The binder covers a mostly helical patch of a bacterial arsenate reductase. One target helix offers small and branched hydrophobic side chains between polar ones, then runs into a charged loop. A second helical stretch alongside it adds a lysine and two acidic residues.

Target sequence: MKATIWHNPKCGTSRNTLAILEAREDIDLTVVEYLKTPPSRDKLAQLYRDAGMSPREGLRLRGTDAAERGLPDAGDDQVLDAMADDPRLIERPLVETEKGVRLCRPKEAVDEIL

Starting design, an 82-residue helical minibinder: GLTEAELVKIFGKMMARLAKRNPKKAERIAKNPDVVIGLFNIMVEVKKLIENDPKKQKEFKKKSKTFSGFINFHLKLQRESQ

All structures and binding effects described here are inferred by computation, and none has been observed experimentally. Each round makes one mutation in the template, the best binder design so far.

## Round 1: N72D

N72D, in binder helix 5, is predicted to be neutral. Asn72 only grazes target Arg24, whereas Asp72 forms a salt bridge with it. The new ion pair may repay little more than the cost of drawing both charges away from water. The template keeps Asn72.

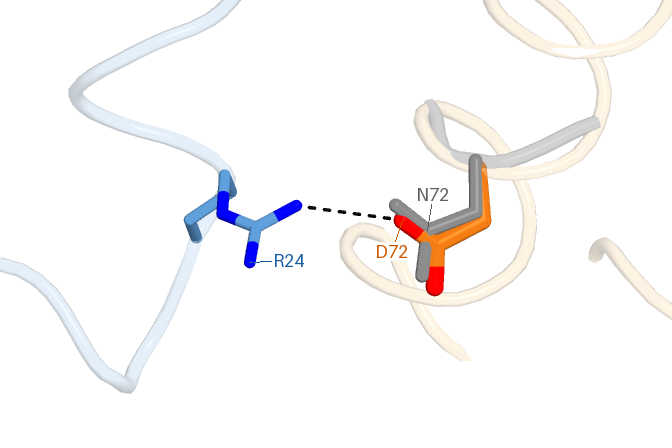
N72D beside target Arg24, with the old side chain in gray, the new one in orange and the target in blue. Each close-up shows one of several predicted models, with close polar atoms joined by dashes; the text follows the consensus of the predictions, so the two can differ.

## Round 2: L75F

L75F, also in helix 5, has a neutral predicted effect and is not adopted. Leu75 rests against target Glu108 and Asp111. The phenyl ring keeps both contacts and reaches target Ile20, but binder Ile71 loses touch with target Ala23, so gain and loss may cancel.

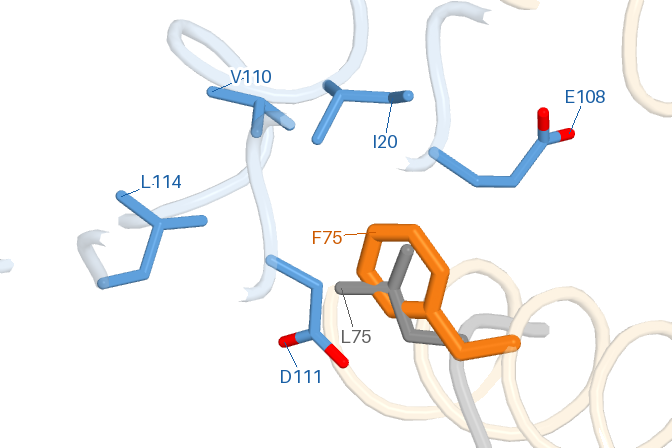
L75F among target Ile20, Glu108, Val110, Asp111 and Leu114.

## Round 3: N22H

N22H, in the loop after binder helix 1, is predicted to be deleterious. Asn22 hydrogen-bonds to target Glu25, while histidine merely lies against it. Elsewhere, binder Ile29 gains contact with target Glu22, and binder Ser68 loses its hydrogen bond to the target backbone. The compact amide probably places its donor better than the ring can, and Asn22 stays.

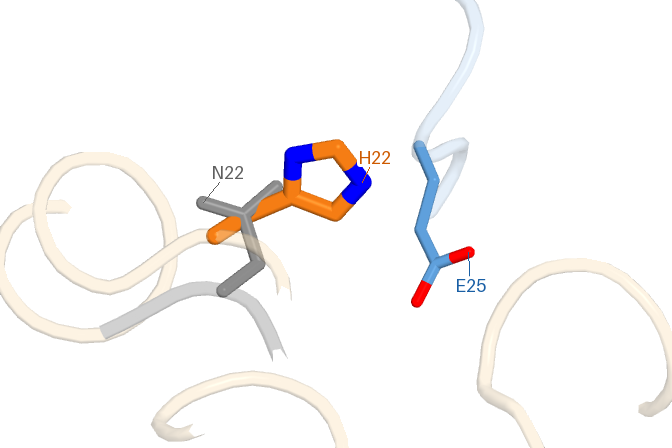
N22H next to target Glu25.

## Round 4: I42Y

For I42Y, in helix 3, the prediction is strongly deleterious. Tyrosine touches target Ile20 and Lys107 just as isoleucine does, and binder Val35 and Leu39 gain contacts. However, binder Asn22, Arg28 and Ser68 all lose hydrogen bonds to the target, suggesting that the large ring shifts how the binder sits. Ile42 is retained.

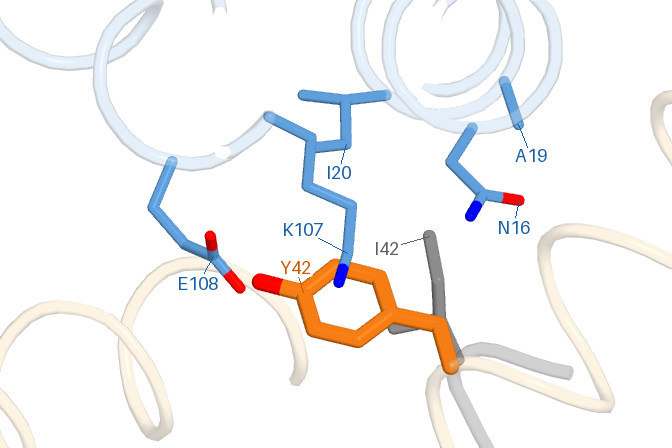
I42Y with target Asn16, Ala19, Ile20, Lys107 and Glu108.

## Round 5: S68R

S68R, in helix 5, is predicted to be beneficial. Ser68 hydrogen-bonds to the backbone of target Ala23. Arginine gives that up to lie along target Arg24 and form a salt bridge with target Asp26. Its longer reach over this loop appears to outweigh the repulsion between the two arginines, and S68R enters the template.

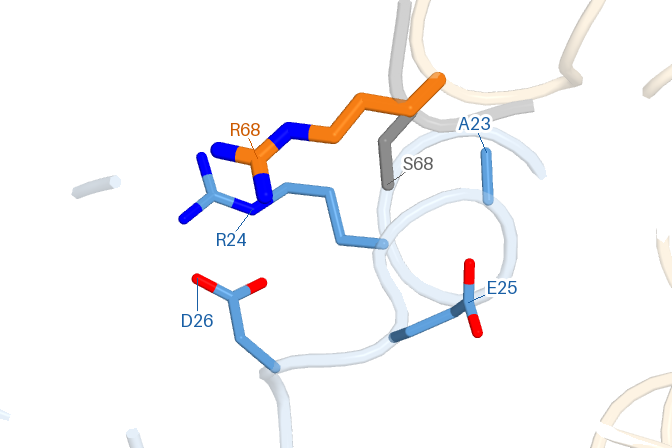
S68R facing target Ala23, Arg24, Glu25 and Asp26.

## Round 6: Q78K

Further along helix 5, Q78K is predicted to be beneficial and is carried forward. Both side chains rest on target Glu108. No salt bridge appears, but a positive charge plausibly suits this acidic patch. Binder Lys25 also gains a hydrogen bond to the backbone of target Arg24, which may contribute.

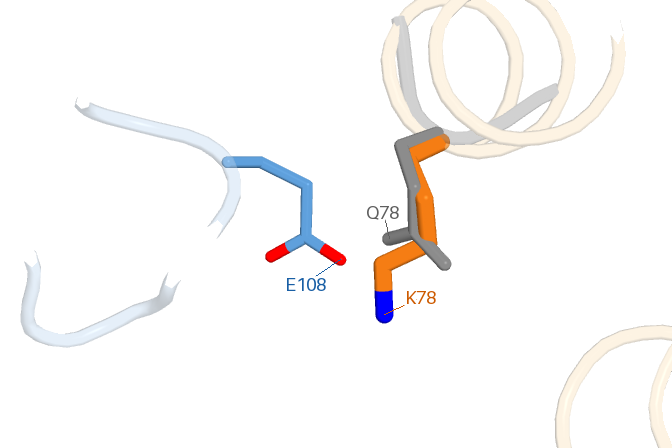
Q78K beside target Glu108.

## Round 7: N41D

N41D, in helix 3, has a beneficial predicted effect. Asn41 hydrogen-bonds to target Asn16, whereas Asp41 only brushes target Arg15 and Asn16. The contacts do not explain the gain, although longer-range attraction to the arginine is possible. The template now carries N41D/S68R/Q78K.

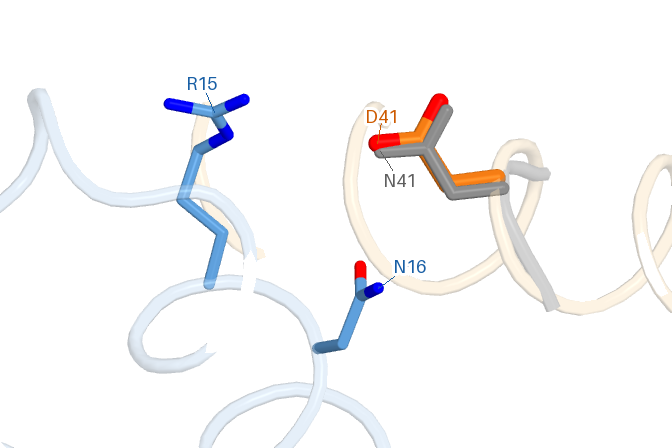
N41D near target Arg15 and Asn16.

## Round 8: D34A

D34A, in helix 3, is predicted to be neutral. In the current template, Asp34 hydrogen-bonds to target His7 and sits against target His7, Pro9 and Arg15. Alanine keeps only the Arg15 contact, which suggests that the carboxylate and its hydrogen bond are dispensable. The template is unchanged.

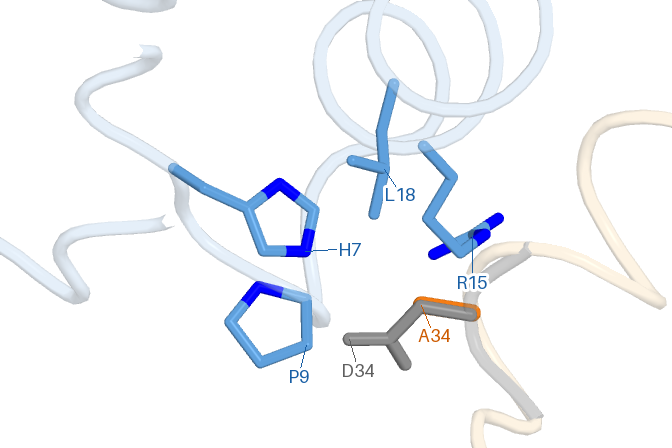
D34A with target His7, Pro9, Arg15 and Leu18.

## Round 9: D34I

D34I is predicted to be deleterious and is dropped. Isoleucine touches target Pro9 and Arg15 but leaves His7. Unlike alanine, it also costs two contacts elsewhere: binder Ile37 against target Arg15, and the hydrogen bond from binder Lys25 to the backbone of target Arg24. Its hydrophobic bulk may nudge the binder out of position.

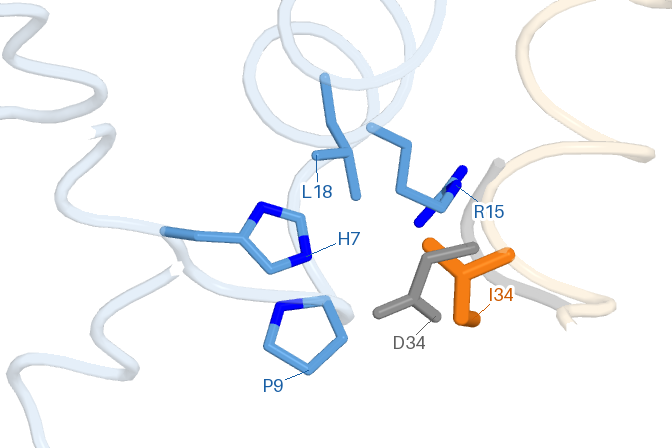
D34I beside target His7, Pro9, Arg15 and Leu18.

## Round 10: F67L

The prediction for F67L, in helix 5, is neutral. Leucine covers target Ala23 as phenylalanine does, so this small methyl group seems not to need an aromatic partner. Phe67 remains in the template.

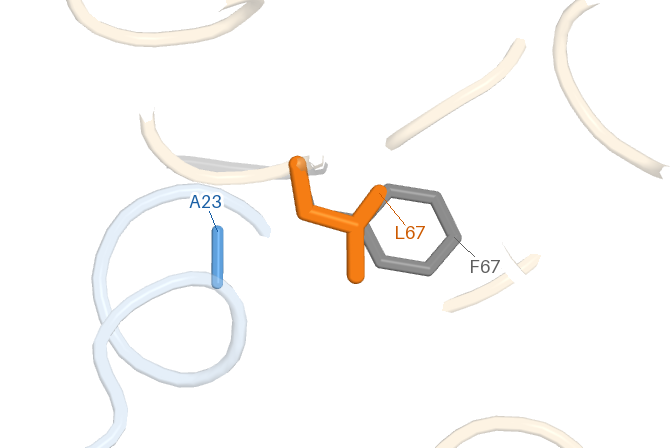
F67L next to target Ala23.

## Round 11: D34V

D34V is predicted to be deleterious, and Asp34 stays. Of the aspartate's target partners, valine keeps only Arg15, and binder Lys25 and Ile37 lose the same contacts as with isoleucine. Since alanine tolerates losing target His7 and Pro9, the likelier cause is the disturbance that accompanies a larger nonpolar group.

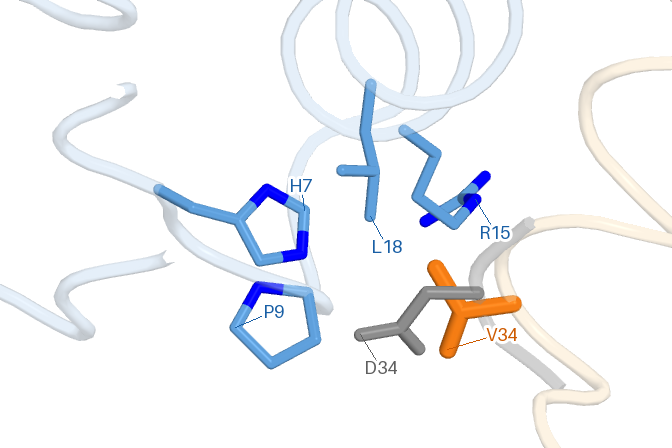
D34V facing target His7, Pro9, Arg15 and Leu18.

## Round 12: R68Q

R68Q is predicted to be neutral. Glutamine still lies along target Arg24, shedding both the repulsion from that residue and the salt bridge to target Asp26. These changes may offset each other, or the contact made by a long side chain may matter more than its charge. The template keeps Arg68.

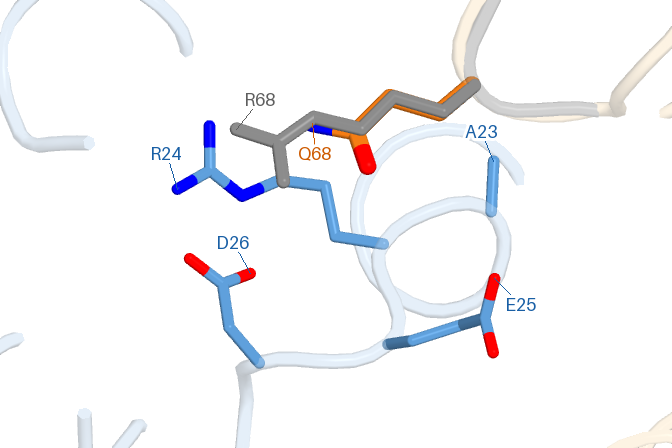
R68Q with target Ala23, Arg24, Glu25 and Asp26.

## Round 13: V35E

In helix 3, V35E is predicted to be strongly deleterious. Val35 nestles against target Leu18 and Glu22. Glutamate touches both but brings its negative charge close to that of Glu22. Binder Arg28 stops packing against that residue and loses its hydrogen bond to the backbone of target Leu29, while binder Asn22 loses its bond to target Glu25. Repulsion probably unsettles this polar network, and Val35 is kept.

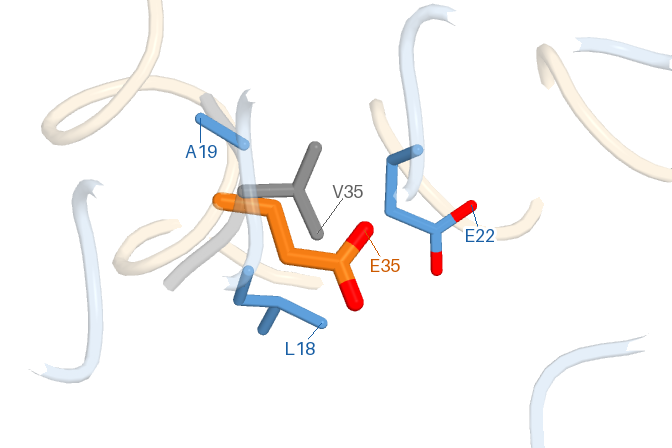
V35E among target Leu18, Ala19 and Glu22.

## Round 14: D34M

D34M has a strongly deleterious predicted effect and is discarded. Methionine contacts target Arg15 but not His7 or Pro9. Once more, binder Ile37 leaves target Arg15 and binder Lys25 loses its bond to the backbone of target Arg24. Flexibility apparently does not make a large nonpolar side chain acceptable here.

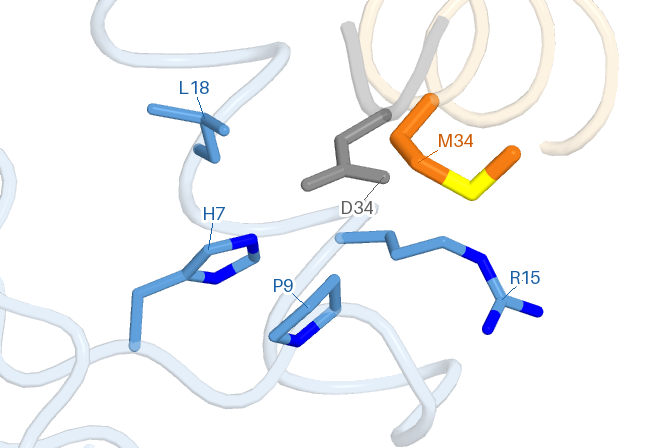
D34M near target His7, Pro9, Arg15 and Leu18.

## Round 15: I42D

I42D is predicted to be strongly deleterious. In the template, Ile42 fits among target Asn16, Ile20 and Lys107. The mutant cannot be placed reliably on the target, so its contacts are unknown. A short, charged side chain would be expected to forfeit hydrophobic packing and be costly to bury. Ile42 stays.

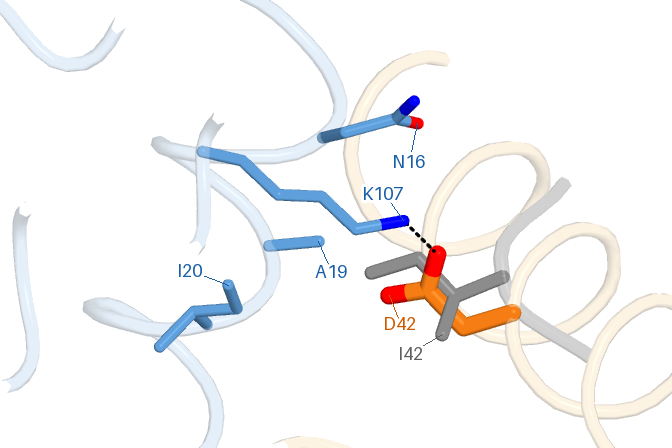
I42D with target Asn16, Ala19, Ile20 and Lys107.

## Round 16: I71L

I71L, in helix 5, is predicted to be deleterious and is not adopted. Ile71 spans target Ile20 and Ala23, while leucine reaches only Ile20. Other contacts shift both ways: binder Val35 gains target Ala19, for example, and binder Arg68 no longer rests on target Arg24. As the two side chains are isomers, the position of the branch is the likely cause.

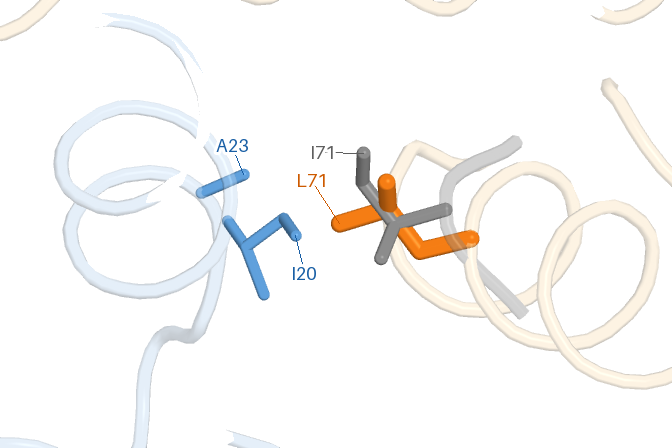
I71L beside target Ile20 and Ala23.

## Round 17: I71V

For I71V, the predicted effect is neutral. Valine is one carbon smaller than isoleucine but shares its branch at the beta carbon, and it preserves contact with both target Ile20 and Ala23. Bulk near the backbone thus seems more important than length. The template keeps Ile71.

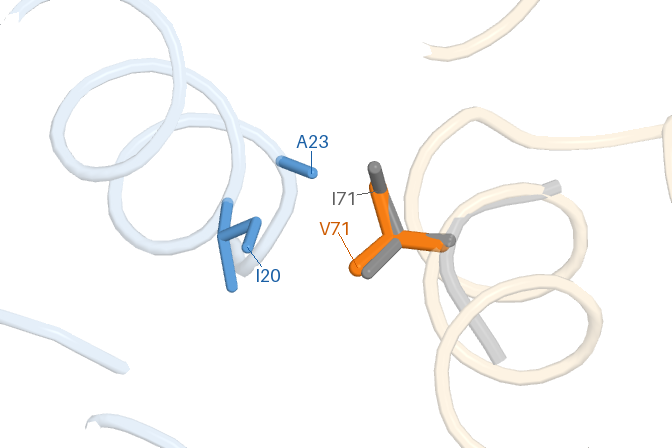
I71V facing target Ile20 and Ala23.

## Round 18: D34L

D34L is predicted to be strongly deleterious, so Asp34 remains. Leucine touches target Pro9 and Arg15 but loses His7. The familiar losses at binder Lys25 and Ile37 recur, although binder Lys25 and His74 gain packing against target Glu25 and Glu108, respectively. Nonpolar bulk again seems poorly accommodated, but the contacts do not explain why leucine and methionine fare worse than isoleucine and valine.

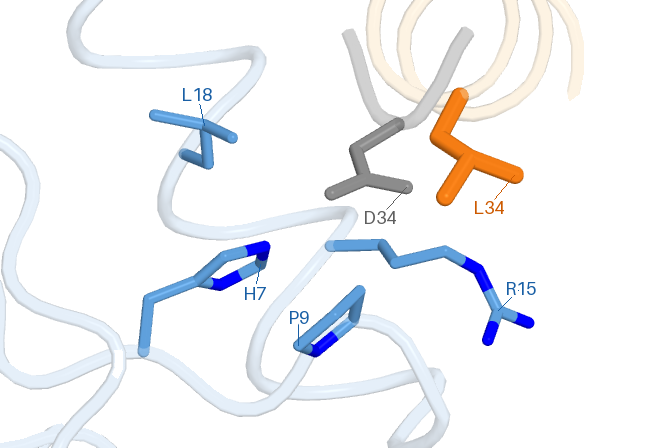
D34L among target His7, Pro9, Arg15 and Leu18.

## What the target wants from a binder

The best design is N41D/S68R/Q78K, the template since round 7. Together, its mutations are predicted to be strongly beneficial relative to the start.

Final sequence: GLTEAELVKIFGKMMARLAKRNPKKAERIAKNPDVVIGLFDIMVEVKKLIENDPKKQKEFKKKSKTFRGFINFHLKLKRESQ

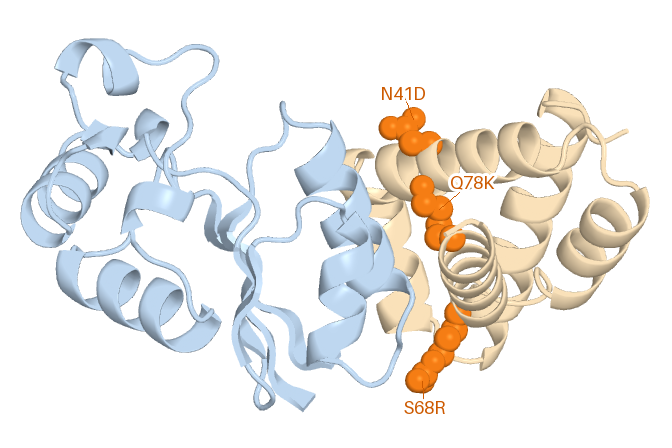
The final complex, with the target in pale blue, the binder in pale orange and the side chains of N41D/S68R/Q78K as orange spheres.

The predictions favor closely fitting hydrophobic side chains over the target helix bearing Leu18, Ala19, Ile20 and Ala23. On the binder, that means valine at 35, isoleucine at 42 and beta-branched isoleucine or valine at 71. Phenylalanine and leucine serve about equally at 67 and 75.

Around this core, they favor polar partners for the target's charges: Asn22 bonding to target Glu25, a long arginine or glutamine at 68 along target Arg24, Lys78 by target Glu108, and Asp41 near target Arg15. Binder Arg21, Lys25, Arg28, Glu45 and Arg79 make modelled salt bridges, but no mutation tests them. Position 34 does best with aspartate or alanine.

The changes to avoid, as predicted, are larger hydrophobic residues at 34, glutamate at 35, tyrosine or aspartate at 42, histidine at 22 and leucine at 71. Most of these also disturb contacts elsewhere, so a side chain is best judged by its effect on the whole interface.